# Refining a nanobody against an actinomycete nucleotidyl transferase domain protein

The target was a polymerase nucleotidyl transferase domain-containing protein from Actinomycetes, of which the sequence below may represent a single domain.

Target sequence: MIDAATPILKALAAERGFTDLALFGSVARGQSRMDSDVDLLVRPPQGATISDLVDLRELFERVLDRPVDLVTYGGLKAGIDDVIFRDSVAL

Starting nanobody (VHH, 118 residues): QVQLQESGGGLVQAGGSLRLSCAASGTISSDDPFGWYRQAPGKEREFVATILGGGFTLYADSVKGRFTISRDNAKNTVYLQMNSLKPEDTAVYYCAVFVLRRRVQVYWGQGTQVTVSS

Computed backbone of the complex, before any changes:
């Protein structure tokens, strides 16, 4: 499912100016259950609002038919974020 | 319930062209993304092209400049124009639609064979 949907997610993000879509968390490590959240990283365009992020997350959830945790690179700080970067898989 | 039927495949010489069609039946919104995928024998299925409801397109690097995806929303039909075909394009081509309603359903066609001879 994720592999077939990946190009659709990339297209949806790119259409809205978001870039650098990446997978992280348990799905990226290959340790997910079928009901696990899908953790995604994305780079918003300049001027993107919280509403733009919420709309994109909801669209990803509709494509994947699973909960999505959408995180931005600008929202990652401190040492814990280094683990996310290390384990992420570019899409 | 959605059903997809691909057509237009066949045998063609390298450098030739084919146009694939994917006709959808059932309840489809003009906003539902379509995609083309292909699978060669012994290989994993790979992405070829997608078109979003608004007309935005994305292509695999291996086909950029040679393949064009388009859609006719009035006919619920998606096309893949394939030019400058190469033997490595030989595969079964599958159409898919991502129905973005209350619960997402991905529907796949049965596939159409494209064979490019050298």
């Amino acid at each position: 499912m994720i592999d077939a949907a990946t190009p659709i997610l990339k297209a949806l993000a790119a259409e809205r100016g978001f870039t650098d879509l990446a997978l992280f968390g348990s799905v990226a490590r290959g340790q997910s259950r079928m009901d696990s959240d899908v953790d995604l990283l994305v780079r918003p365009p300049q001027g993107a609002t919280i509403s733009d992020l919420v709309d994109l997350r909801e669209l990803f959830e509709r494509v994947l038919d699973r909960p999505v945790d959408l995180v931005t690179y600008g929202g990652l700080k401190a040492g814990i974020d280094d683990v996310i970067f290390r384990d992420s898989v570019a899409l | 319930q959605v059903q997809l039927q691909e057509s237009g495949g066949g045998l063609v010489q390298a450098g030739g062209s084919l146009r694939l069609s994917c006709a959808a039946s059932g309840t489809i919104s003009s906003d539902d993304p379509f995609g083309w995928y292909r699978q060669a024998p012994g290989k994993e299925r790979e992405f070829v092209a997608t078109i979003l409801g608004g007309g935005f397109t994305l292509y695999a690097d291996s086909v950029k400049g040679r393949f064009t995806i388009s859609r006719d929303n009035a006919k619920n039909t998606v096309y893949l124009q394939m030019n400058s075909l190469k033997p490595e394009d030989t595969a079964v081509y599958y159409c898919a639609v991502f129905v973005l309603r209350r619960r997402v359903q991905v529907y796949w066609g049965q596939g159409t064979q494209v064979t490019v001879s050298s």

All structures and binding outcomes described here were computed, and none was measured.

The site lay mainly on two helical stretches of the target. The first presented Ala4, Ala5, Pro7, Ile8, Lys10, Ala11, Leu12, Ala14, Glu15 and Arg16. The second supplied Leu59, Arg62 and Val63, with Asp65 in the following loop.

The starting nanobody met the first stretch with Pro33 in CDR1, with Thr50, Leu52, Phe56 and Leu58 in CDR2, and with framework residues Tyr37, Phe47 and Trp108. In its CDR3, Phe98 spanned both stretches, while Leu100, Arg103 and Val104 faced the second and its loop. Each variant was built on and compared with the current lead, initially this starting design.

## L58P/R101G/R103V

Relative to the current lead, L58P/R101G/R103V was predicted to disfavor complex formation and was dropped. Leu58 in CDR2 had packed against target Lys10 and Ala11, whereas proline reached only Ala11. In CDR3, Val103 replaced a salt bridge to target Asp65 with simple packing, and backbone hydrogen bonding to target Arg62 shifted from Leu100 to Gly101 and Val104. Binder Pro33 also lost its contact with target Ile8. Reduced packing may have contributed, but no single mutation could be blamed.

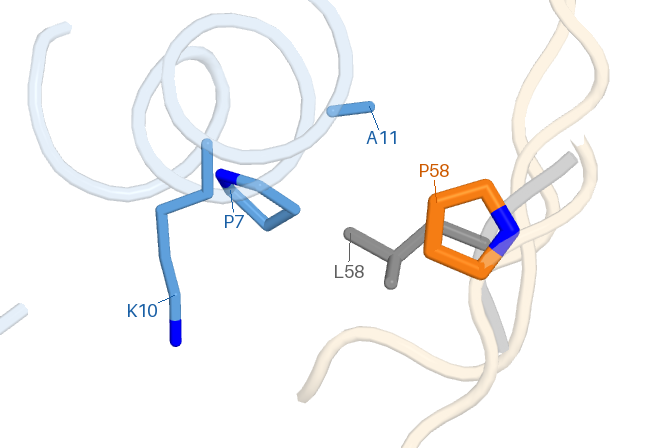
L58P beside target Pro7, Lys10 and Ala11, with the old side chain in gray, the new one in orange and target residues in blue. Only one of the repeated predictions is pictured each time, with dashes for its possible hydrogen bonds; the text follows the consensus of the predictions, so the two can differ.

## F56Y/L100M/R101D

F56Y/L100M/R101D probably made no difference to modelled binding, so the lead stood. Tyr56 in CDR2 covered target Ala11, Ala14 and Glu15 as phenylalanine had, consistent with the shared ring doing the packing. In CDR3, Met100 lacked the backbone hydrogen bond from Leu100 to target Arg62, but Asp101 and Val104 formed their own, possibly compensating.

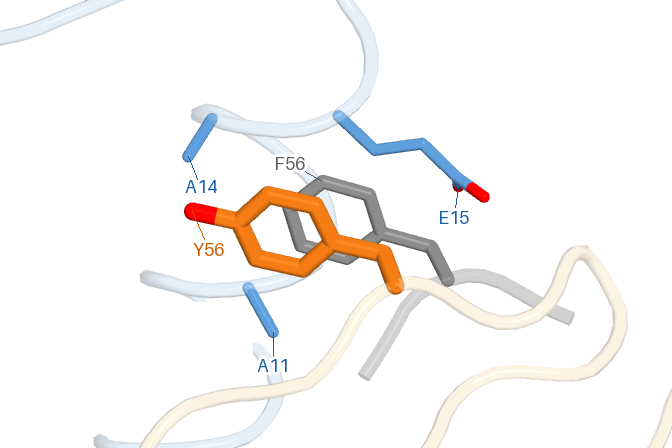
F56Y with target Ala11, Ala14 and Glu15.

## T50V

Modelled with the target, the T50V variant seemed no different as a binder and was not kept. Valine resembles threonine in shape but lacks its hydroxyl, and both rested on target Ile8 from CDR2. The hydroxyl therefore appeared dispensable. Binder Tyr37 lost its packing on target Ala4 without evident cost.

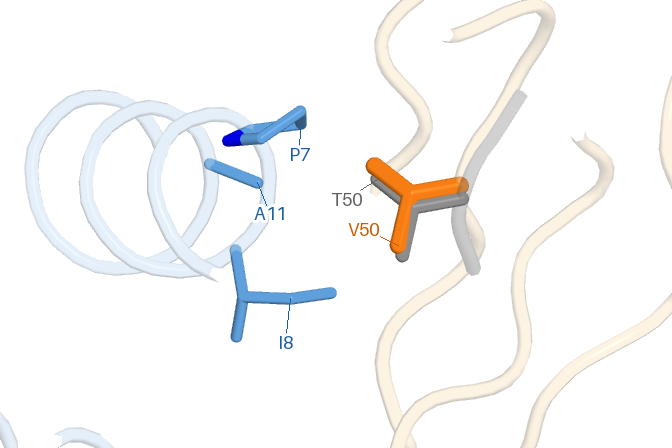
T50V near target Pro7, Ile8 and Ala11.

## G54R/L100M

G54R/L100M produced tighter predicted binding than the current lead, and both mutations were carried forward. Arg54 in CDR2, like glycine before it, only grazed target Glu15. Met100 brushed target Leu59, Arg62 and Val63 and gave up the backbone hydrogen bond to Arg62.

The gains appeared nearby: binder Arg101 and Val104 formed backbone hydrogen bonds with target Arg62, and binder Arg103 added packing on target Asp65. CDR3 may have settled more favorably, although a similar shift had brought no net gain in F56Y/L100M/R101D. Neither mutation could be credited alone.

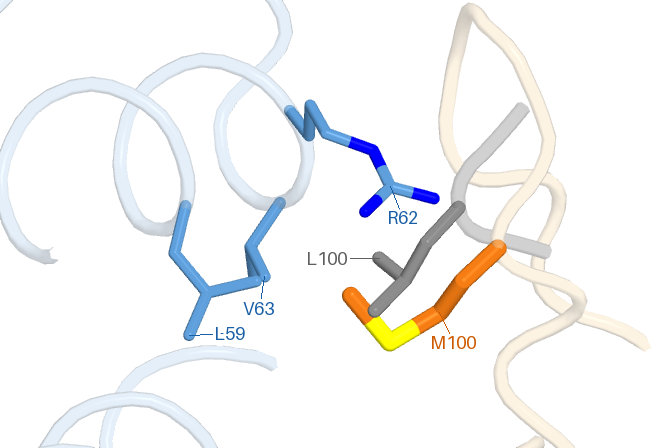
L100M with target Leu59, Arg62 and Val63.

## L58I/R101V

In the predictions, L58I/R101V seemed to disfavor complex formation strongly, and it was discarded. Leu58 had packed on target Lys10 and Ala11, and the Arg101 backbone had hydrogen-bonded to target Arg62. The variant could not be placed reliably, leaving its contacts unknown. Both new side chains branch close to the backbone and might have altered the local conformation.

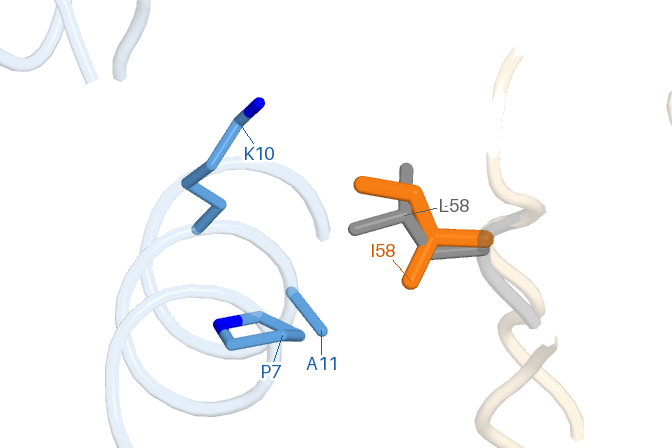
L58I beside target Pro7, Lys10 and Ala11.

## M100E/R101D

M100E/R101D was expected to impair binding severely and was rejected. Met100 had lightly touched target Leu59, Arg62 and Val63, next to the backbone hydrogen bond made by binder Arg101. No dependable complex emerged, even though acids might seem natural partners for target Arg62. Asp101 had been tolerated in an earlier combination, so suspicion fell on glutamate near hydrophobic residues, or on the adjacent negative charges.

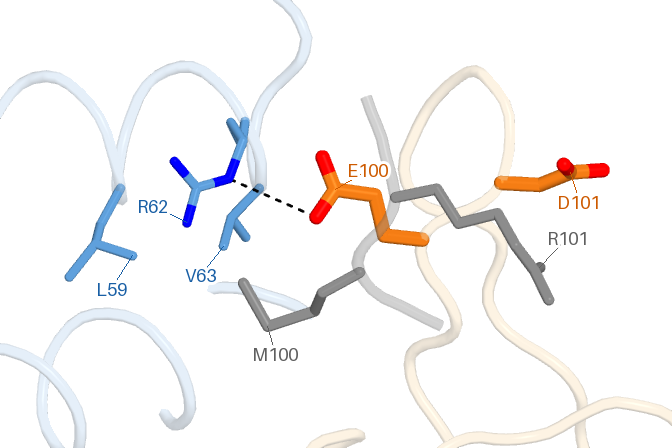
M100E/R101D with target Leu59, Arg62 and Val63.

## T50M/L52V/R54N

The T50M/L52V/R54N variant was modelled as a far weaker binder and was set aside. In the lead's CDR2, Thr50 sat on target Ile8, Leu52 lay against target Ala11, Leu12 and Glu15, and Arg54 skimmed that glutamate. The variant had no trustworthy placement. Methionine may have crowded the helix, or the shorter valine may have left a gap, but the effects could not be separated.

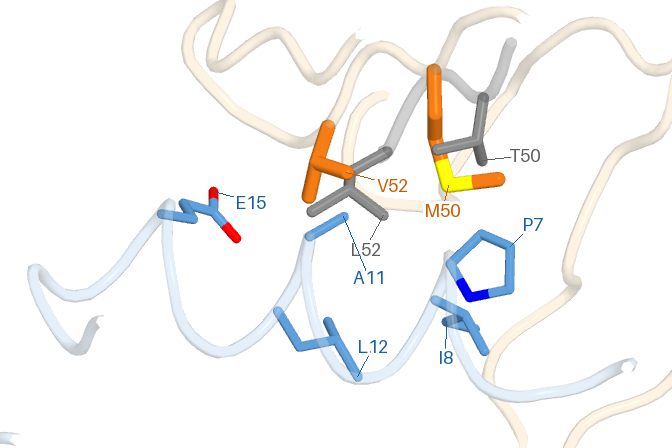
T50M/L52V near target Pro7, Ile8, Ala11, Leu12 and Glu15.

## F98Y

Compared with the current lead, F98Y gave looser computed binding and was not adopted. Phe98 in CDR3 had packed on target Ala4, Ala5 and Ile8. Tyrosine hydrogen-bonded to the Ala4 backbone but packed only on Ile8, while binder Pro33 and Trp108 lost their packing on target Ile8 and Ala4, respectively. On this nonpolar patch, a new hydrogen bond apparently did not repay the disturbed fit.

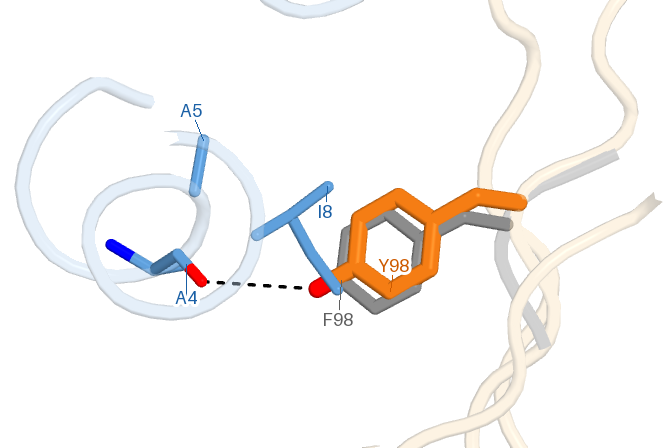
F98Y with target Ala4, Ala5 and Ile8.

## L52R/F56K/R102E

L52R/F56K/R102E was predicted to make complex formation much less favorable, leaving the lead unchanged. Leu52 and Phe56 had together covered target Ala11, Leu12, Ala14 and Glu15, while Arg102 in CDR3 had scarcely reached target Arg62. The new contacts could not be determined. Although the charges looked complementary to target Glu15 and Arg62, they plausibly could not replace the hydrophobic surface removed from CDR2.

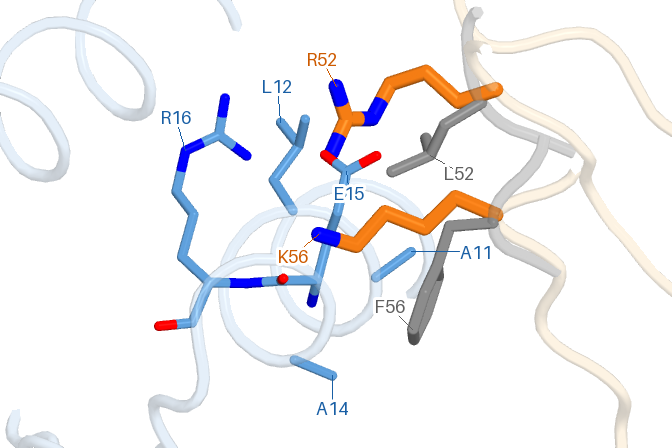
L52R/F56K laid onto the earlier design's pose, with target Ala11, Leu12, Ala14, Glu15 and Arg16.

## S29F/L58Y/Q105P

S29F/L58Y/Q105P probably improved modelled binding, and this variant became the current lead. Position 29 in CDR1 made no lasting target contact before or after. Tyr58 retained leucine's packing on target Lys10 and Ala11. Pro105 in CDR3 just reached target Val63, whereas glutamine had made no steady contact.

Binder Phe98 gained packing on target Val63, while Arg101 and Val104 lost their backbone hydrogen bonds with target Arg62, and Val104 also lost its packing there. Proline restricts the backbone and may have repositioned CDR3, but this variant did not isolate its effect.

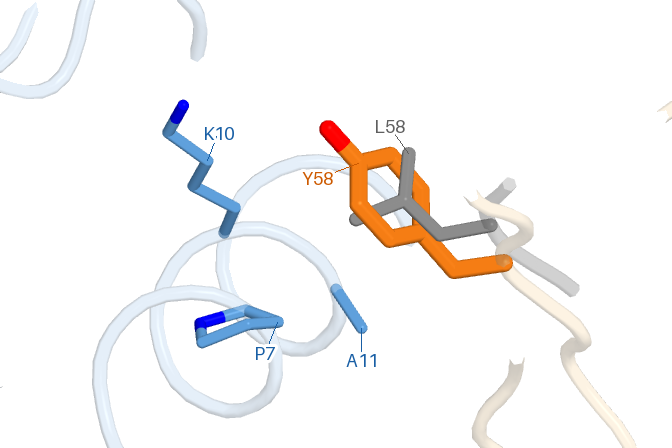
L58Y beside target Pro7, Lys10 and Ala11.

## M100L

The modelled M100L variant seemed to bind as well as the current lead, and methionine stayed. By now Met100 packed on target Arg62 and Val63, and leucine did likewise. Either medium-sized hydrophobic side chain appeared adequate in this background.

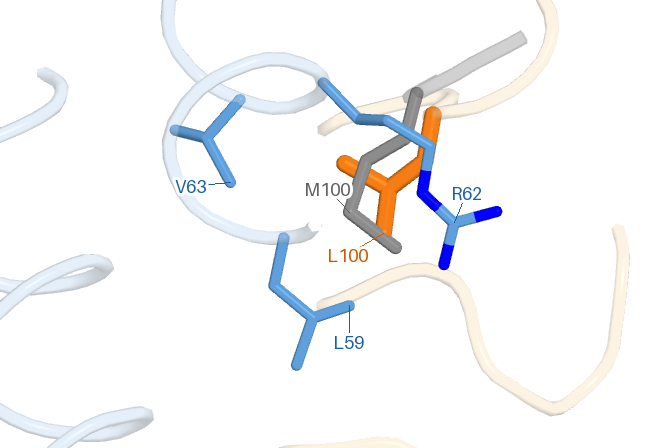
M100L with target Leu59, Arg62 and Val63.

## T50A

T50A produced predicted binding equivalent to the lead's and was not retained. Threonine's packing on target Ile8 dwindled to a glancing contact with alanine. Together with T50V, this suggested that position 50 accepted several small side chains and contributed little itself.

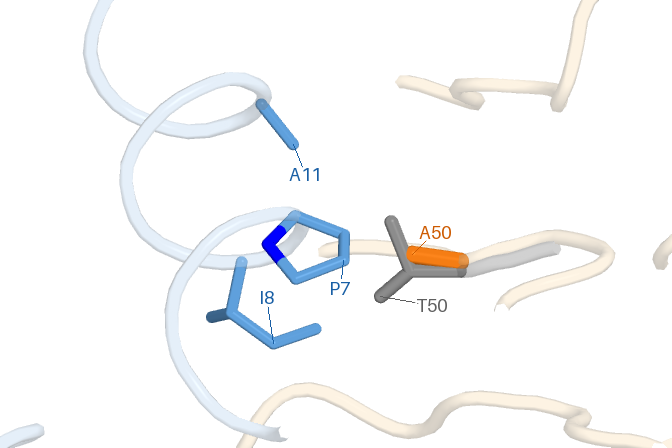
T50A near target Pro7, Ile8 and Ala11.

## P105R

Relative to the current lead, P105R seemed to disfavor the computed complex, so proline remained. Its light touch on target Val63 disappeared, and arginine found no steady partner. Binder Phe98 lost its packing on Val63, as did Tyr37 on target Ala4, although Met100 gained a backbone hydrogen bond to target Arg62. This fitted an indirect role for proline in positioning other residues.

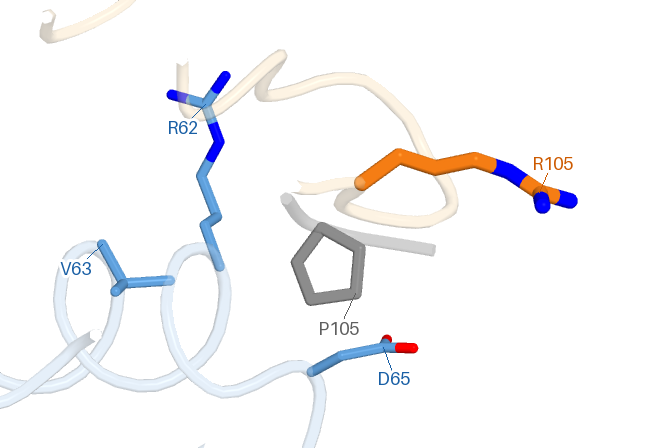
P105R with target Arg62, Val63 and Asp65.

## F98V

F98V was expected to impair binding and was dropped. Phenylalanine had bridged target Ala5, Ile8 and Val63, but the smaller valine no longer packed on Ala5. Since tyrosine had also fared worse, the position appeared to prefer a side chain that was both large and fully nonpolar.

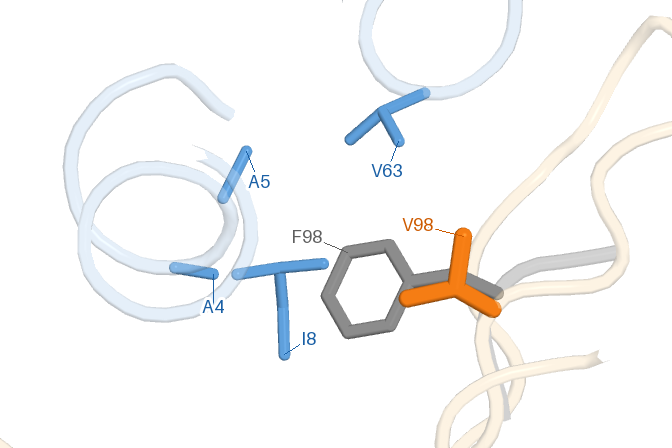
F98V among target Ala4, Ala5, Ile8 and Val63.

## R103A

Modelled in the complex, the R103A variant was seemingly neither stronger nor weaker, and arginine was kept. In this lead, Arg103 had only marginal contact with target Asp65, as did alanine. The charge pairing seen in the starting design therefore seemed unnecessary here.

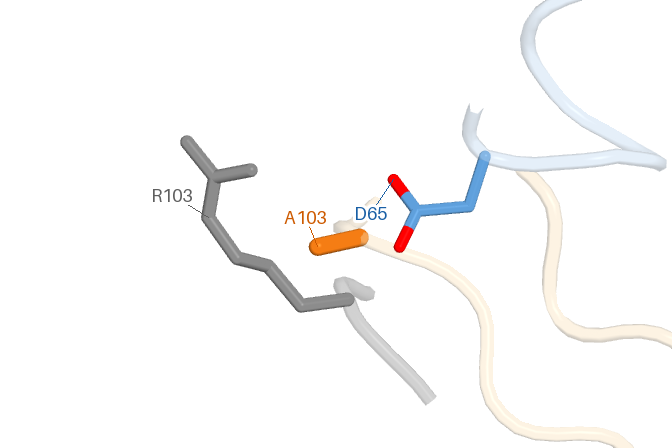
R103A beside target Asp65.

## L52Y

L52Y produced far looser predicted binding than the current lead and was rejected. Leucine had nestled against target Ala11, Leu12 and Glu15, whereas the tyrosine variant yielded no credible bound arrangement. The larger, rigid ring may not have fitted against the helix. Unlike the earlier combinations, this single mutation tied a large loss directly to position 52.

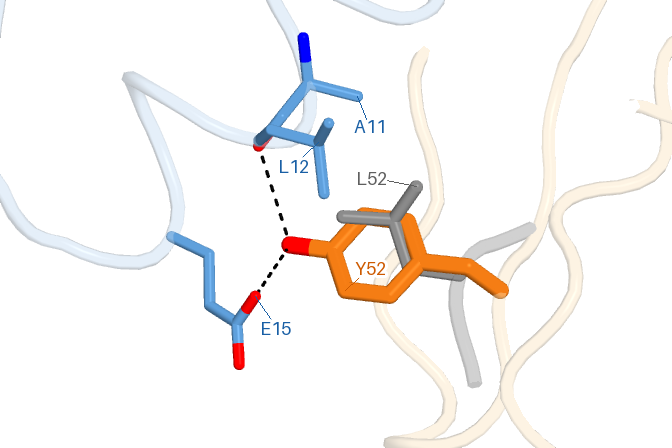
L52Y with target Ala11, Leu12 and Glu15.

## R101N/P105S

R101N/P105S was computed to disfavor complex formation, and the lead stood. Arg101 and Pro105 had made faint contact with target Arg62 and Val63, respectively, and neither replacement touched the target consistently. Such small contact changes hardly explained the result. Loss of proline's rigidity would agree with P105R, though R101N may have contributed.

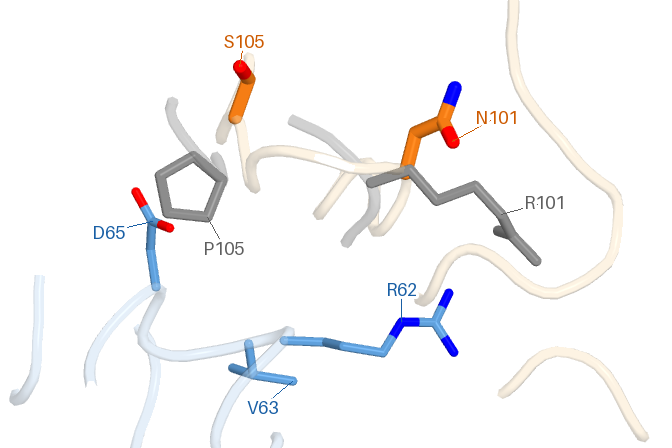
R101N/P105S near target Arg62, Val63 and Asp65.

## F29S/Y58A/M100L

F29S/Y58A/M100L probably left modelled binding unchanged and was not carried forward. Position 29 still lacked steady target contact, and Leu100 matched methionine's packing on target Arg62 and Val63. Ala58 merely brushed target Ala11, where tyrosine had packed on both Lys10 and Ala11. Phe29 and Tyr58 thus seemed dispensable in this combination, pointing indirectly to Pro105 as the useful part of S29F/L58Y/Q105P.

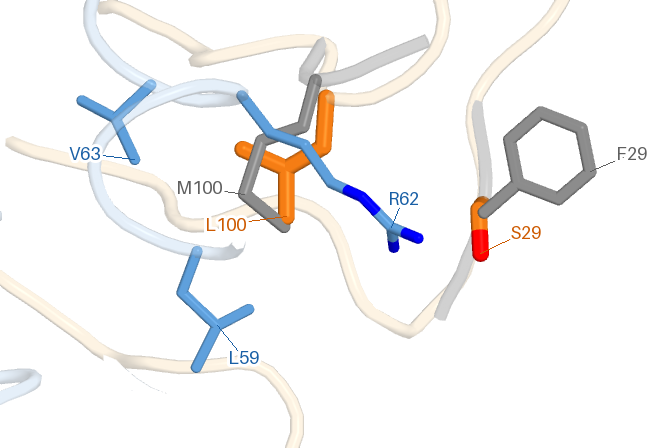
F29S/M100L, shown with target Leu59, Arg62 and Val63.

## P33I

The P33I variant, modelled with the target, seemed a stronger binder and became the current lead. Proline in CDR1 had packed on target Ile8 alone. Isoleucine kept that contact and extended to target Leu12, while binder Tyr58 gained packing on target Ala14. The longer aliphatic side chain plausibly covered the helix's hydrophobic face more completely.

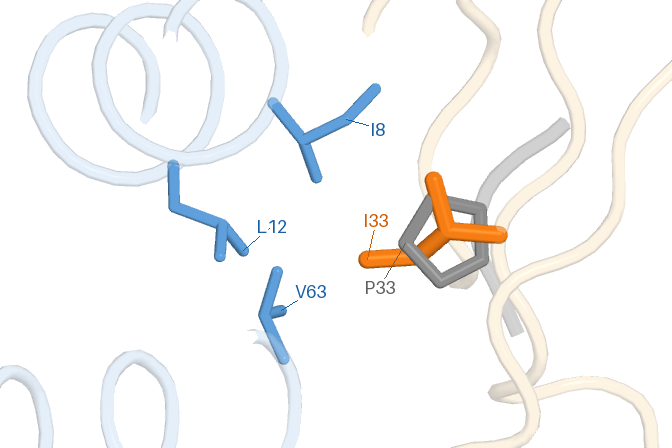
P33I with target Ile8, Leu12 and Val63.

## The final design: S29F/P33I/G54R/L58Y/L100M/Q105P

The best design overall carried these six mutations. It was predicted to bind far better than the starting nanobody, and its interface was modelled with confidence.

Final sequence: QVQLQESGGGLVQAGGSLRLSCAASGTIFSDDIFGWYRQAPGKEREFVATILGRGFTYYADSVKGRFTISRDNAKNTVYLQMNSLKPEDTAVYYCAVFVMRRRVPVYWGQGTQVTVSS

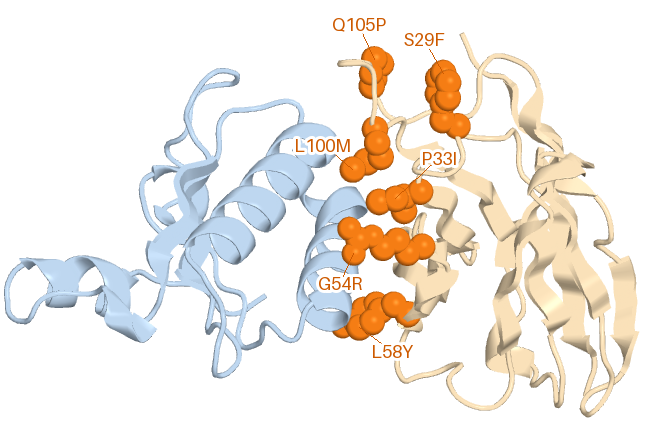
The whole final complex, with the target in pale blue, the binder in pale orange and side chains that differ from the start as orange spheres.

## What this target wants from a binder

The predictions favored closely fitted hydrophobic coverage of target Ile8, Ala11, Leu12 and Val63. On the binder, the clearest preferences were isoleucine at 33, leucine at 52 and phenylalanine at 98, supported by proline at 105, which probably shaped CDR3. An aromatic ring at 56 covered target Ala11, Ala14 and Glu15. Framework Tyr37, Phe47 and Trp108 completed the interface around target Ala4 and Pro7, but were never varied.

Other binder positions appeared more permissive: 50 accepted small residues, 100 leucine or methionine, and 103 alanine, although Arg103 formed a salt bridge with target Asp65 in the final model. Position 58 accommodated leucine, tyrosine or alanine, while combinations containing proline or isoleucine there fared worse. Arg54 was never tested alone and ended near the like-charged target Arg16, so its value remained uncertain.

The predictions argued against replacing binder Leu52, shrinking Phe98 or adding a hydroxyl to it, and removing Pro105. They also disfavored combinations that put charges at packing positions 52, 56 or 100, even with an opposite target charge nearby. Overall, they favored preserving and extending the nonpolar fit over adding polar contacts.